# Antibody Fv variants against a Mucilaginibacter four-helix bundle protein

The target was a four-helix bundle protein from Mucilaginibacter.

Target sequence (residues cited without a chain prefix): MLKHNFRQFRIWTDSVDLSREVYLLTQKFSTEHRFGISSQLYRAAVSIPSNIAEGSARKSEKDFAHFLSISLGSAFELETQLIIAKQCNLATDADYDNLLNKVEVLQKQIKSFLYTISQ

Starting Fv (heavy chain HC and light chain LC, each numbered sequentially): VH: EVQLVQSGAEVKKPGASVKVSCKASGYTYTDYVFHWVRQAPGQGLEWIGGILVSFGKTKYRQKFQGRVTMTADTSTSTVYMELSSLRSEDTAVYYCARQAFTDDNGILLDTIDVWGQGTLVTVSS VL: DVQVTQSPSSLSASVGDRVTITCRSSQSIENDDGDNSLSWYLHKPGKAPQLLIYEASNRRSGVPDRFSGSGSGTDFTLTISSLQPEDFATYYCMQYLEWPFTFGQGTKVEIK

Predicted complex (target, then binder):
């Protein structure tokens, strides 16, 4: 019998950790950004694991793939916002580069999972 | 570290079926794919098929379609391959193998990175 | 299906020699991210295959520096810069762009 628990997905675990790291990054920004770019970054990051979890509750592979595509879109949004924040010098280059690498790895993981489901 | 431990060697007669197990030791996420690959005596490696554990979704090489069934049991971290209607040319070492998005060190791979020890299946009359 | 052809089928070499093995796919195996979906494996009798190279050129952690991969698109090369006694084995390339995954027919590297 096939069963799955979203907590057993590596992409969920990694994206939860990424969300924590994005939160820690935004804590380095001045408070004037709290309701701007800081809020947008955190929302995009949290959306990644949230859509993975929601998709896992769906009954069909097609519906699950749809939510994984939304999660991938959130990962692209997060990458874009990290690049903007880096260009605005809101924290050090080292702070961004580590997260940008992790976001890129996560995007590839989600893409690979989507490819496998479509087989 | 993940290890794949396969069931022991089997001797079968033509027309029989064989079911090989592959147990992953250590922690294994269900969004991974397991593949089965065989090597007949004096031959190269031949991909048989793969299974996405989380959905039990399978795809088989055309020549095995209709004779092979792959299944997974997530509660025991075990995948299975069953090959039916055995012939002498099915004599081979059968490997299970894991395709990982990242290795244990977090390096992106997206290829087969861990192999079982192999299971010899001999088909003789 | 993507076909993969290896050359040569066998070769003889001495310890210290530079060895080159080629692999050609029937179509480009570059994925959407620009990564070449090619792995190289080392296989010895009685042992499981070992991953040496992935994405055509990336050495797996723990694989000695004498192993290197190169190439893109359809043409790929595994090079062993200075052959060691433990390197006498059969080498396989595999494409993993799409299912079915396909292997080259193998290259047996033998002691001269």
């Amino acid at each position: 019998m096939l069963k799955h628990n979203f907590r057993q997905f590596r992409i969920w675990t990694d994206s939860v950790d990424l969300s924590r790291e994005v939160y820690l990054l935004t804590q380095k920004f001045s408070t004037e950004h709290r309701f701007g770019i800081s809020s947008q970054l955190y929302r995009a990051a949290v959306s990644i694991p949230s859509n993975i979890a929601e998709g896992s509750a769906r009954k069909s592979e097609k519906d699950f793939a749809h939510f994984l595509s939304i999660s991938l879109g959130s990962a692209f949004e997060l990458e874009t916002q990290l690049i903007i924040a880096k260009q605005c010098n809101l924290a050090t280059d080292a702070d961004y580069d580590n997260l940008l690498n992790k976001v890129e790895v996560l995007q590839k993981q989600i893409k690979s999972f989507l490819y496998t489901i479509s087989q | 570290e993940v290890q794949l431990v396969q069931s022991g060697a089997e001797v079968k007669k033509p027309g029989a079926s064989v079911k090989v197990s592959c147990k992953a030791s250590g922690y294994t996420y269900t969004d991974y794919v397991f593949h089965w690959v065989r090597q007949a005596p004096g031959q190269g490696l031949e991909w048989i098929g793969g299974i996405l554990v989380s959905f039990g979704k399978t795809k088989y090489r055309q020549k095995f379609q209709g004779r092979v069934t792959m299944t997974a049991d997530t509660s025991t971290s075990t995948v299975y391959m069953e090959l039916s209607s055995l012939r002498s040319e099915d004599t081979a070492v059968y490997y299970c193998a894991r395709q990982a998005f990242t290795d244990d060190n977090g390096i992106l791979l997206d290829t087969i990175d861990v192999w079982g020890q192999g299971t010899l299946v001999t088909v003789s009359s | 299906d993507v076909q993969v052809t290896q050359s040569p089928s066998s070769l003889s070499a001495s310890v210290g020699d530079r060895v080159t093995i080629t692999c050609r796919s029937s179509q480009s195996i570059e994925n959407d991210d620009g990564d070449n979906s090619l792995s190289w494996y080392l296989h010895k009798p009685g042992k499981a295959p070992q991953l040496l190279i992935y994405e055509a050129s990336n050495r797996r952690s723990g694989v000695p520096d004498r192993f290197s991969g190169s190439g893109s698109g359809t043409d790929f090369t595994l090079t062993i810069s200075s052959l060691q006694p433990e390197d006498f084995a059969t080498y396989y390339c595999m494409q993993y762009l799409e299912w079915p995954f396909t292997f080259g027919q193998g290259t047996k590297v033998e002691i001269k």

All structures and binding effects described here were predicted by computation, not measured.

## Trial 1: HC L52N and HC T102Y

Together, HC L52N and HC T102Y decreased predicted affinity relative to the starting Fv, which remained the template. In CDR-H2, leucine had rested against F113 and T116; asparagine hydrogen-bonded to T116 but left F113. In CDR-H3, tyrosine exchanged threonine's hydrogen bond to R10 for packing and bonded to D14 and Q109. HC K57 lost its bond to the I117 backbone. The new polar contacts apparently did not offset the losses, although neither replacement was isolated.

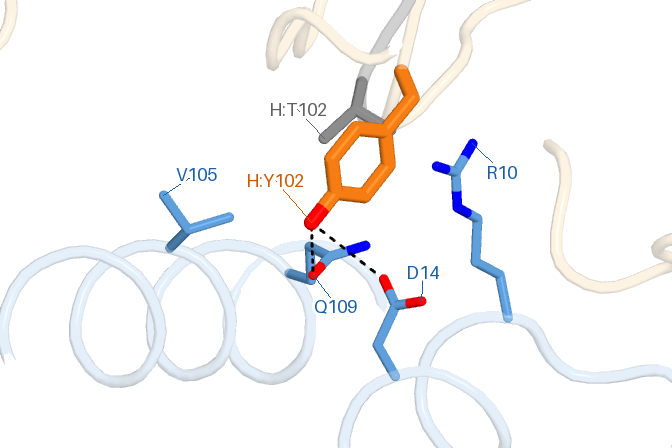
HC T102Y with the old side chain in gray, the new one in orange, and target residues R10, D14, V105 and Q109 in blue. Throughout, dashed lines are the polar contacts of just the one model drawn; the text goes by what most predictions agree on, which may be fewer bonds.

## Trial 2: HC F55L

HC F55L outperformed the template in silico and was carried forward. The CDR-H2 phenylalanine had contacted loop residues L2 and H4 as well as helical E61, F64 and I117. Leucine kept only the helical partners. A flexible aliphatic side chain may fit this largely hydrophobic patch better, even while covering less of it.

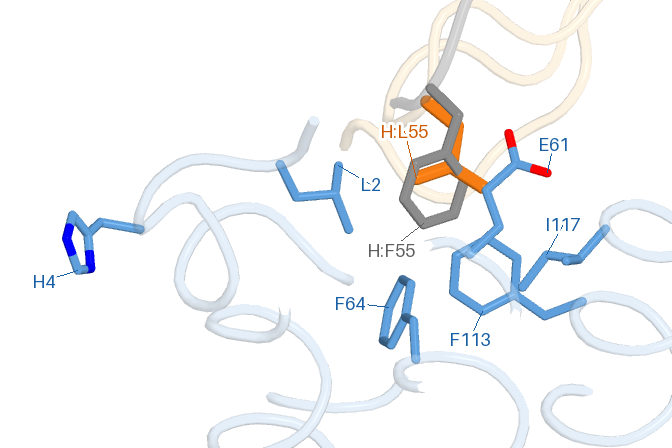
HC F55L among target residues L2, H4, E61, F64 and I117.

## Trial 3: HC G106P

Predicted affinity was essentially unchanged by HC G106P, which was not adopted. The CDR-H3 glycine had made no persistent contact, and proline only grazed V105. Contacts formed with Y115 and Q119, while those of HC F101 with S112, HC T102 with R10 and HC L108 with K108 disappeared. These shifts may have cancelled out.

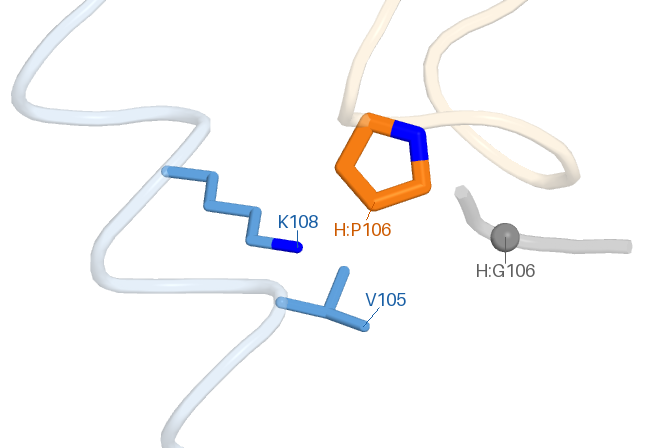
HC G106P near target V105 and K108, with the old binder superimposed on the new pose.

## Trial 4: HC L108R

HC L108R performed about as well as the template in silico and was set aside. Leucine in CDR-H3 had lain against K108, whereas arginine hydrogen-bonded to S112. K108 also lost its packing with LC D33 and its salt bridge with LC D35, suggesting that these contacts were dispensable or compensated.

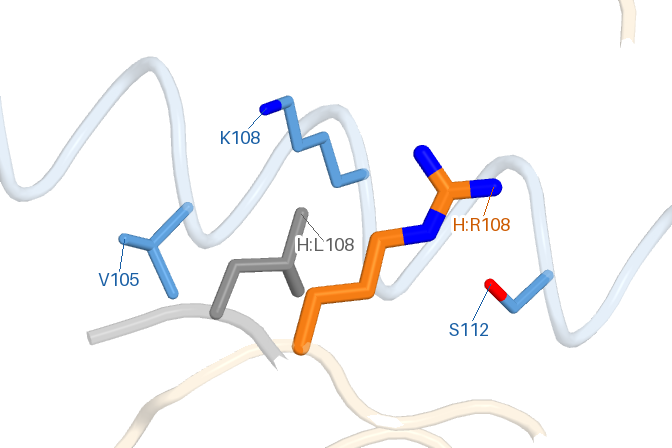
HC L108R beside target V105, K108 and S112.

## Trial 5: HC T30S and HC K57R

The modelled interaction became weaker with HC T30S and HC K57R, so neither was kept. Serine preserved the CDR-H1 backbone hydrogen bond to Q8 but not threonine's packing there. In CDR-H2, arginine retained lysine's E61 salt bridge and I117 backbone bond, yet lost the Q119 backbone bond and the packing against I117 and Q119. Poorer packing at either site could explain why these conservative replacements fell short.

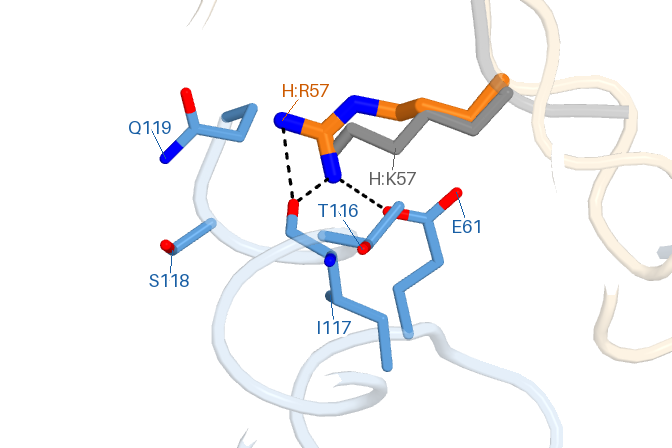
HC K57R with target E61, I117 and Q119.

## Trial 6: HC L55Y

HC L55Y underperformed in silico, and leucine stayed. Tyrosine contacted the same E61, F64 and I117 and added a hydrogen bond to the E61 backbone. In CDR-H1, HC Y29 traded F9 for T13, and HC V33 left T116. Accommodating the phenol group may have cost more than its hydrogen bond returned.

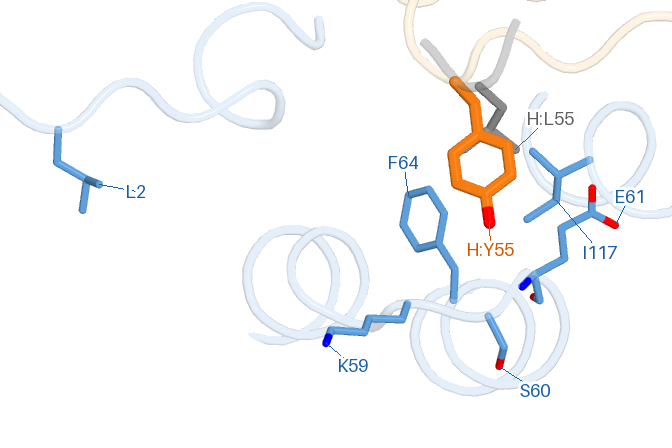
HC L55Y against target E61, F64 and I117.

## Trial 7: HC L52P

Predicted affinity decreased with HC L52P, leaving the template unchanged. Proline kept leucine's contact with T116 but not with F113. Nearby, HC L55 separated from I117, and HC K57 lost both its E61 salt bridge and its I117 backbone bond. Proline's constrained backbone plausibly disturbed the placement of CDR-H2.

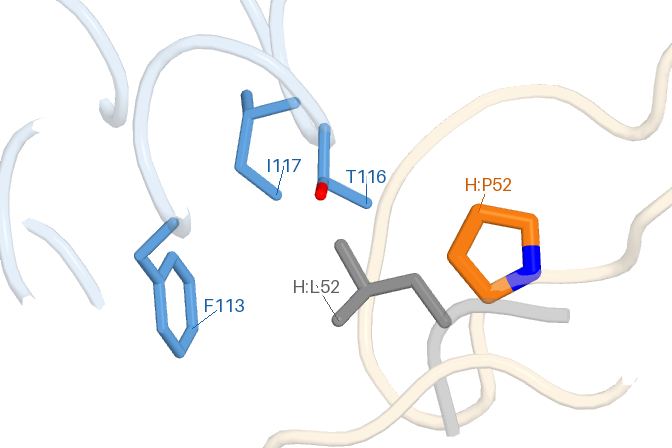
HC L52P facing target F113, T116 and I117.

## Trial 8: HC L55F and LC L97P

Combining HC L55F with LC L97P weakened the modelled interaction, and the pair was dropped. Phenylalanine added H4 to leucine's partners. In CDR-L3, where leucine had only brushed Y115, proline packed against it and formed a backbone bond with Q119, while LC W99 lost its Y115 bond and T116 packing. Trial 2 suggests that restoring phenylalanine contributed; the effect of proline was unresolved.

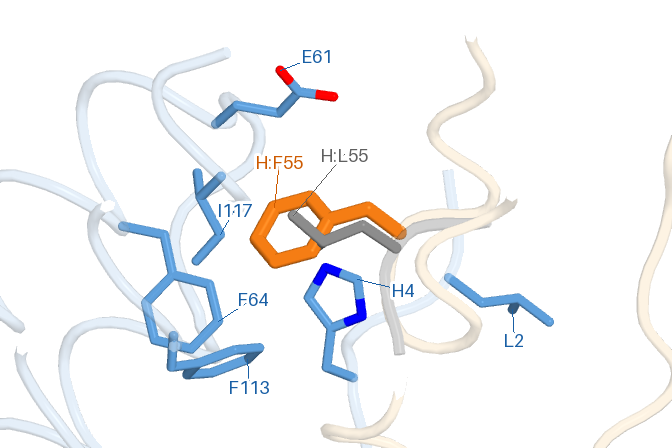
HC L55F with target H4, E61, F64 and I117.

## Trial 9: HC T30D

HC T30D lowered predicted affinity and was not retained. Aspartate preserved threonine's backbone bond and packing with Q8 and also reached F9, while HC T102 rearranged its contacts around R10 and Q109. The contacts offered no clear explanation, although partly burying a carboxylate without a charged partner may have been costly.

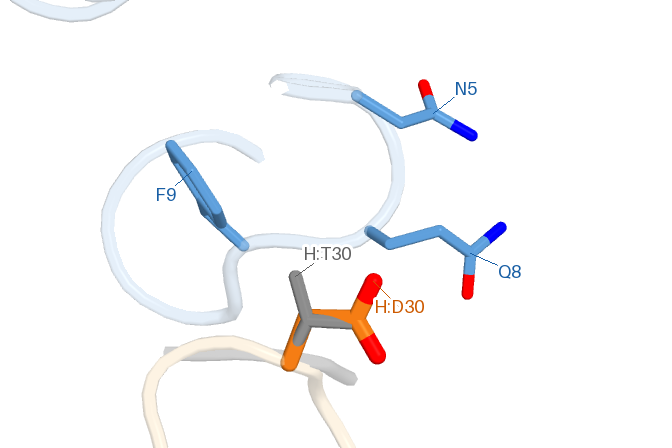
HC T30D near target N5, Q8 and F9.

## Trial 10: HC Y29M and HC F101H

The variant carrying HC Y29M and HC F101H underperformed in silico and was discarded. Methionine in CDR-H1 covered Q8, F9 and R10 as tyrosine had, but neighbouring HC T30 lost its backbone bond to Q8. Histidine in CDR-H3 hydrogen-bonded to S112 and gave up phenylalanine's packing against Q109. Either loss could have contributed.

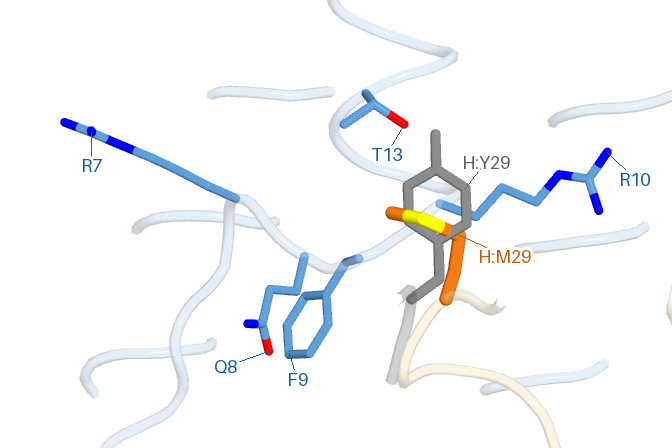
HC Y29M alongside target Q8, F9 and R10.

## Trial 11: HC F34I and LC S37R

With HC F34I and LC S37R, the modelled interaction became stronger, and both entered the template. Neither position, in CDR-H1 and CDR-L1 respectively, contacted the target consistently before or after. The backbone bond to Y115 passed from LC W99 to LC L97, LC W99 bonded to Q119, and some packing against T116 and K108 disappeared. An indirect effect on loop positioning is plausible, but neither replacement could be credited individually.

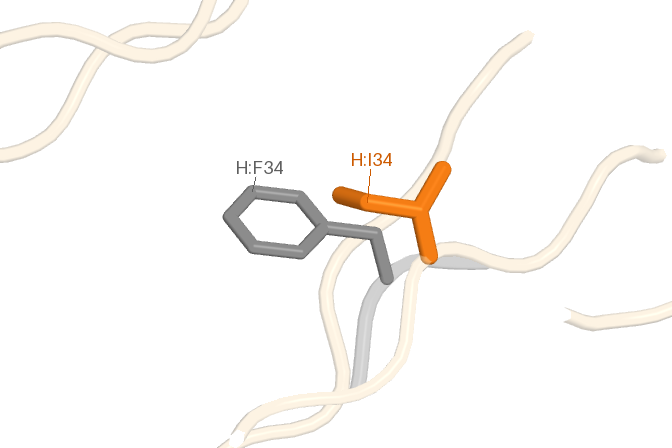
HC F34I, with no target residue near enough to draw.

## Trial 12: HC F101T and LC W99Q

HC F101T with LC W99Q left predicted affinity about the same, and the template stood. Threonine kept phenylalanine's contact with Q109 but not S112. Glutamine merely skimmed Y115 and Q119, where tryptophan had packed against T116 and Q119 and made a backbone bond to the latter. HC L55 gained contact with H4. Both aromatic side chains thus appeared replaceable, at least in this combination.

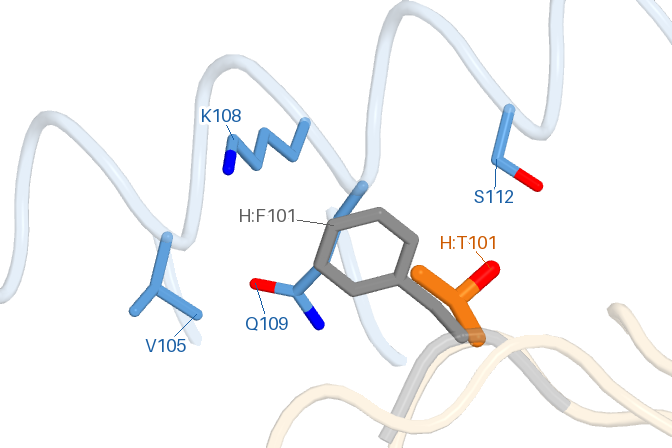
HC F101T near target V105, K108, Q109 and S112.

## Trial 13: LC L97I

LC L97I made no appreciable difference in silico and was not carried forward. Both isomers formed a backbone hydrogen bond with Y115, an interaction that need not depend on side-chain branching. Added packing between HC L108 and V105 brought no evident benefit.

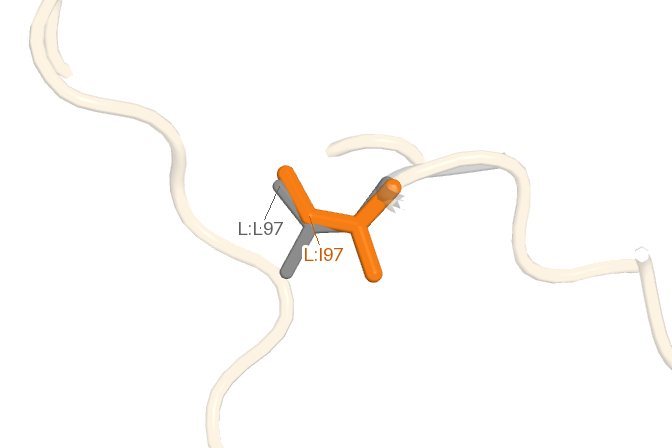
LC L97I, with no target residue within drawing range.

## Trial 14: HC L55W

The modelled interaction held roughly steady with HC L55W, so the template kept leucine. Tryptophan extended the contact from F64 and I117 to H4, S60 and E61. I117 gained packing from HC L52 but lost both packing and a hydrogen bond from HC K57, possibly balancing the gains. Tolerance of tryptophan argued against size alone explaining the phenylalanine and tyrosine results.

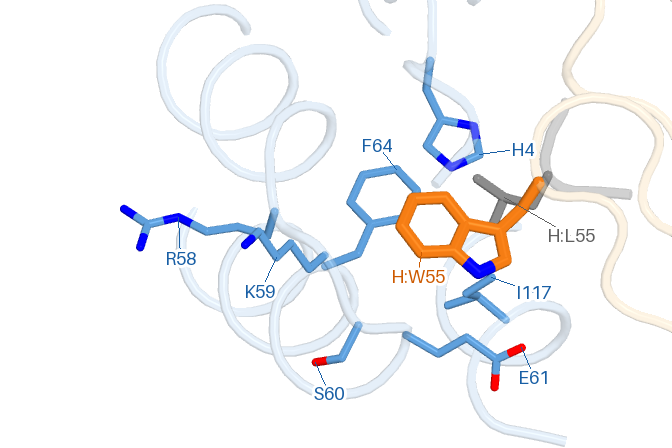
HC L55W among target H4, S60, E61, F64 and I117.

## Trial 15: HC Y29T and HC L52H

Predicted affinity fell when HC Y29T accompanied HC L52H, and neither was adopted. Tyrosine had spanned Q8, F9, R10 and T13; threonine scarcely reached Q8 and R10. HC D31 also lost its bond to the I11 backbone, and HC S54 left F9. Histidine contacted F113 and T116, whereas leucine in this template touched only T116. Reduced coverage of the target's N-terminal segment was a plausible cause, though a penalty from histidine could not be excluded.

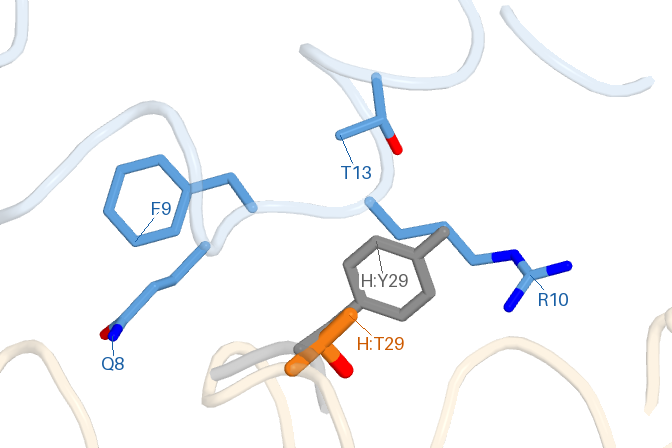
HC Y29T beside target Q8, F9, R10 and T13.

## Trial 16: HC D103A

HC D103A increased predicted affinity and joined the template. The CDR-H3 aspartate had made only glancing contact with R10, and alanine made similarly light contact with V105. However, Q109 gained a backbone hydrogen bond with HC F101 and packing from HC L108. Removing a poorly engaged charge may have let the loop settle against the helix.

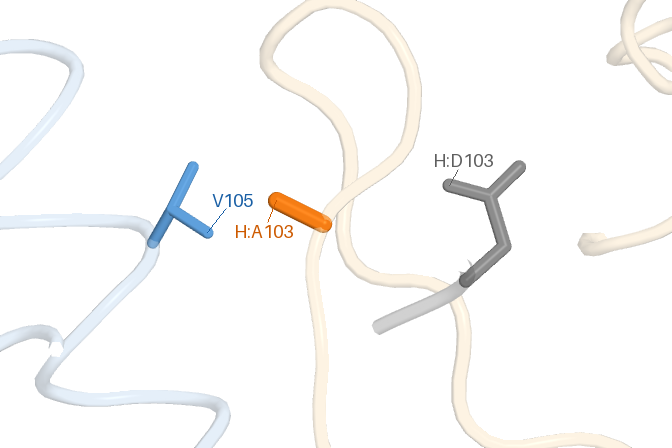
HC D103A near target V105, with the old binder superimposed on the new pose.

## Final design and target preferences

The best design carried HC F34I, HC F55L, HC D103A and LC S37R. It far outperformed the starting Fv in silico, and its interface was predicted with confidence.

Final sequence: VH: EVQLVQSGAEVKKPGASVKVSCKASGYTYTDYVIHWVRQAPGQGLEWIGGILVSLGKTKYRQKFQGRVTMTADTSTSTVYMELSSLRSEDTAVYYCARQAFTADNGILLDTIDVWGQGTLVTVSS VL: DVQVTQSPSSLSASVGDRVTITCRSSQSIENDDGDNRLSWYLHKPGKAPQLLIYEASNRRSGVPDRFSGSGSGTDFTLTISSLQPEDFATYYCMQYLEWPFTFGQGTKVEIK

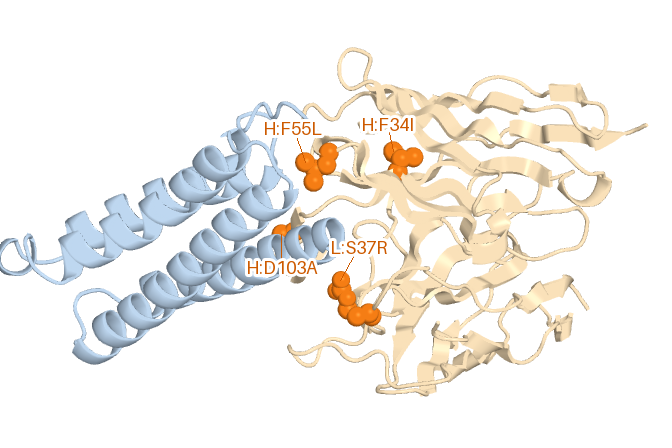
The final complex, with the target in pale blue, the binder in pale orange and side chains differing from the start as orange spheres.

Along target residues Q8 to I11, the predictions favored retaining aromatic HC Y29, threonine at HC position 30, and HC D31, which was never varied but bonded to the target backbone. Around E61, F64, F113, T116 and I117, they favored leucines at HC positions 52 and 55, with tryptophan tolerated at 55, and HC K57 for both charge and packing.

On the C-terminal helix, HC F101, HC L108 and HC D110 supplied packing and hydrogen bonds, while acidic LC D33 and LC D35 paired with K111 and K108. HC F101, HC L108 and LC W99 tolerated some polar replacements. Among positions with little direct contact, the models preferred alanine to aspartate at HC position 103 and favored HC I34 together with LC R37.

The predictions disfavored proline at HC position 52, phenylalanine or tyrosine at HC position 55, and aspartate at HC position 30. Polar residues at HC position 52 also fared poorly, although only in paired trials. Extra hydrogen bonds or broader contact alone did not reliably raise predicted affinity.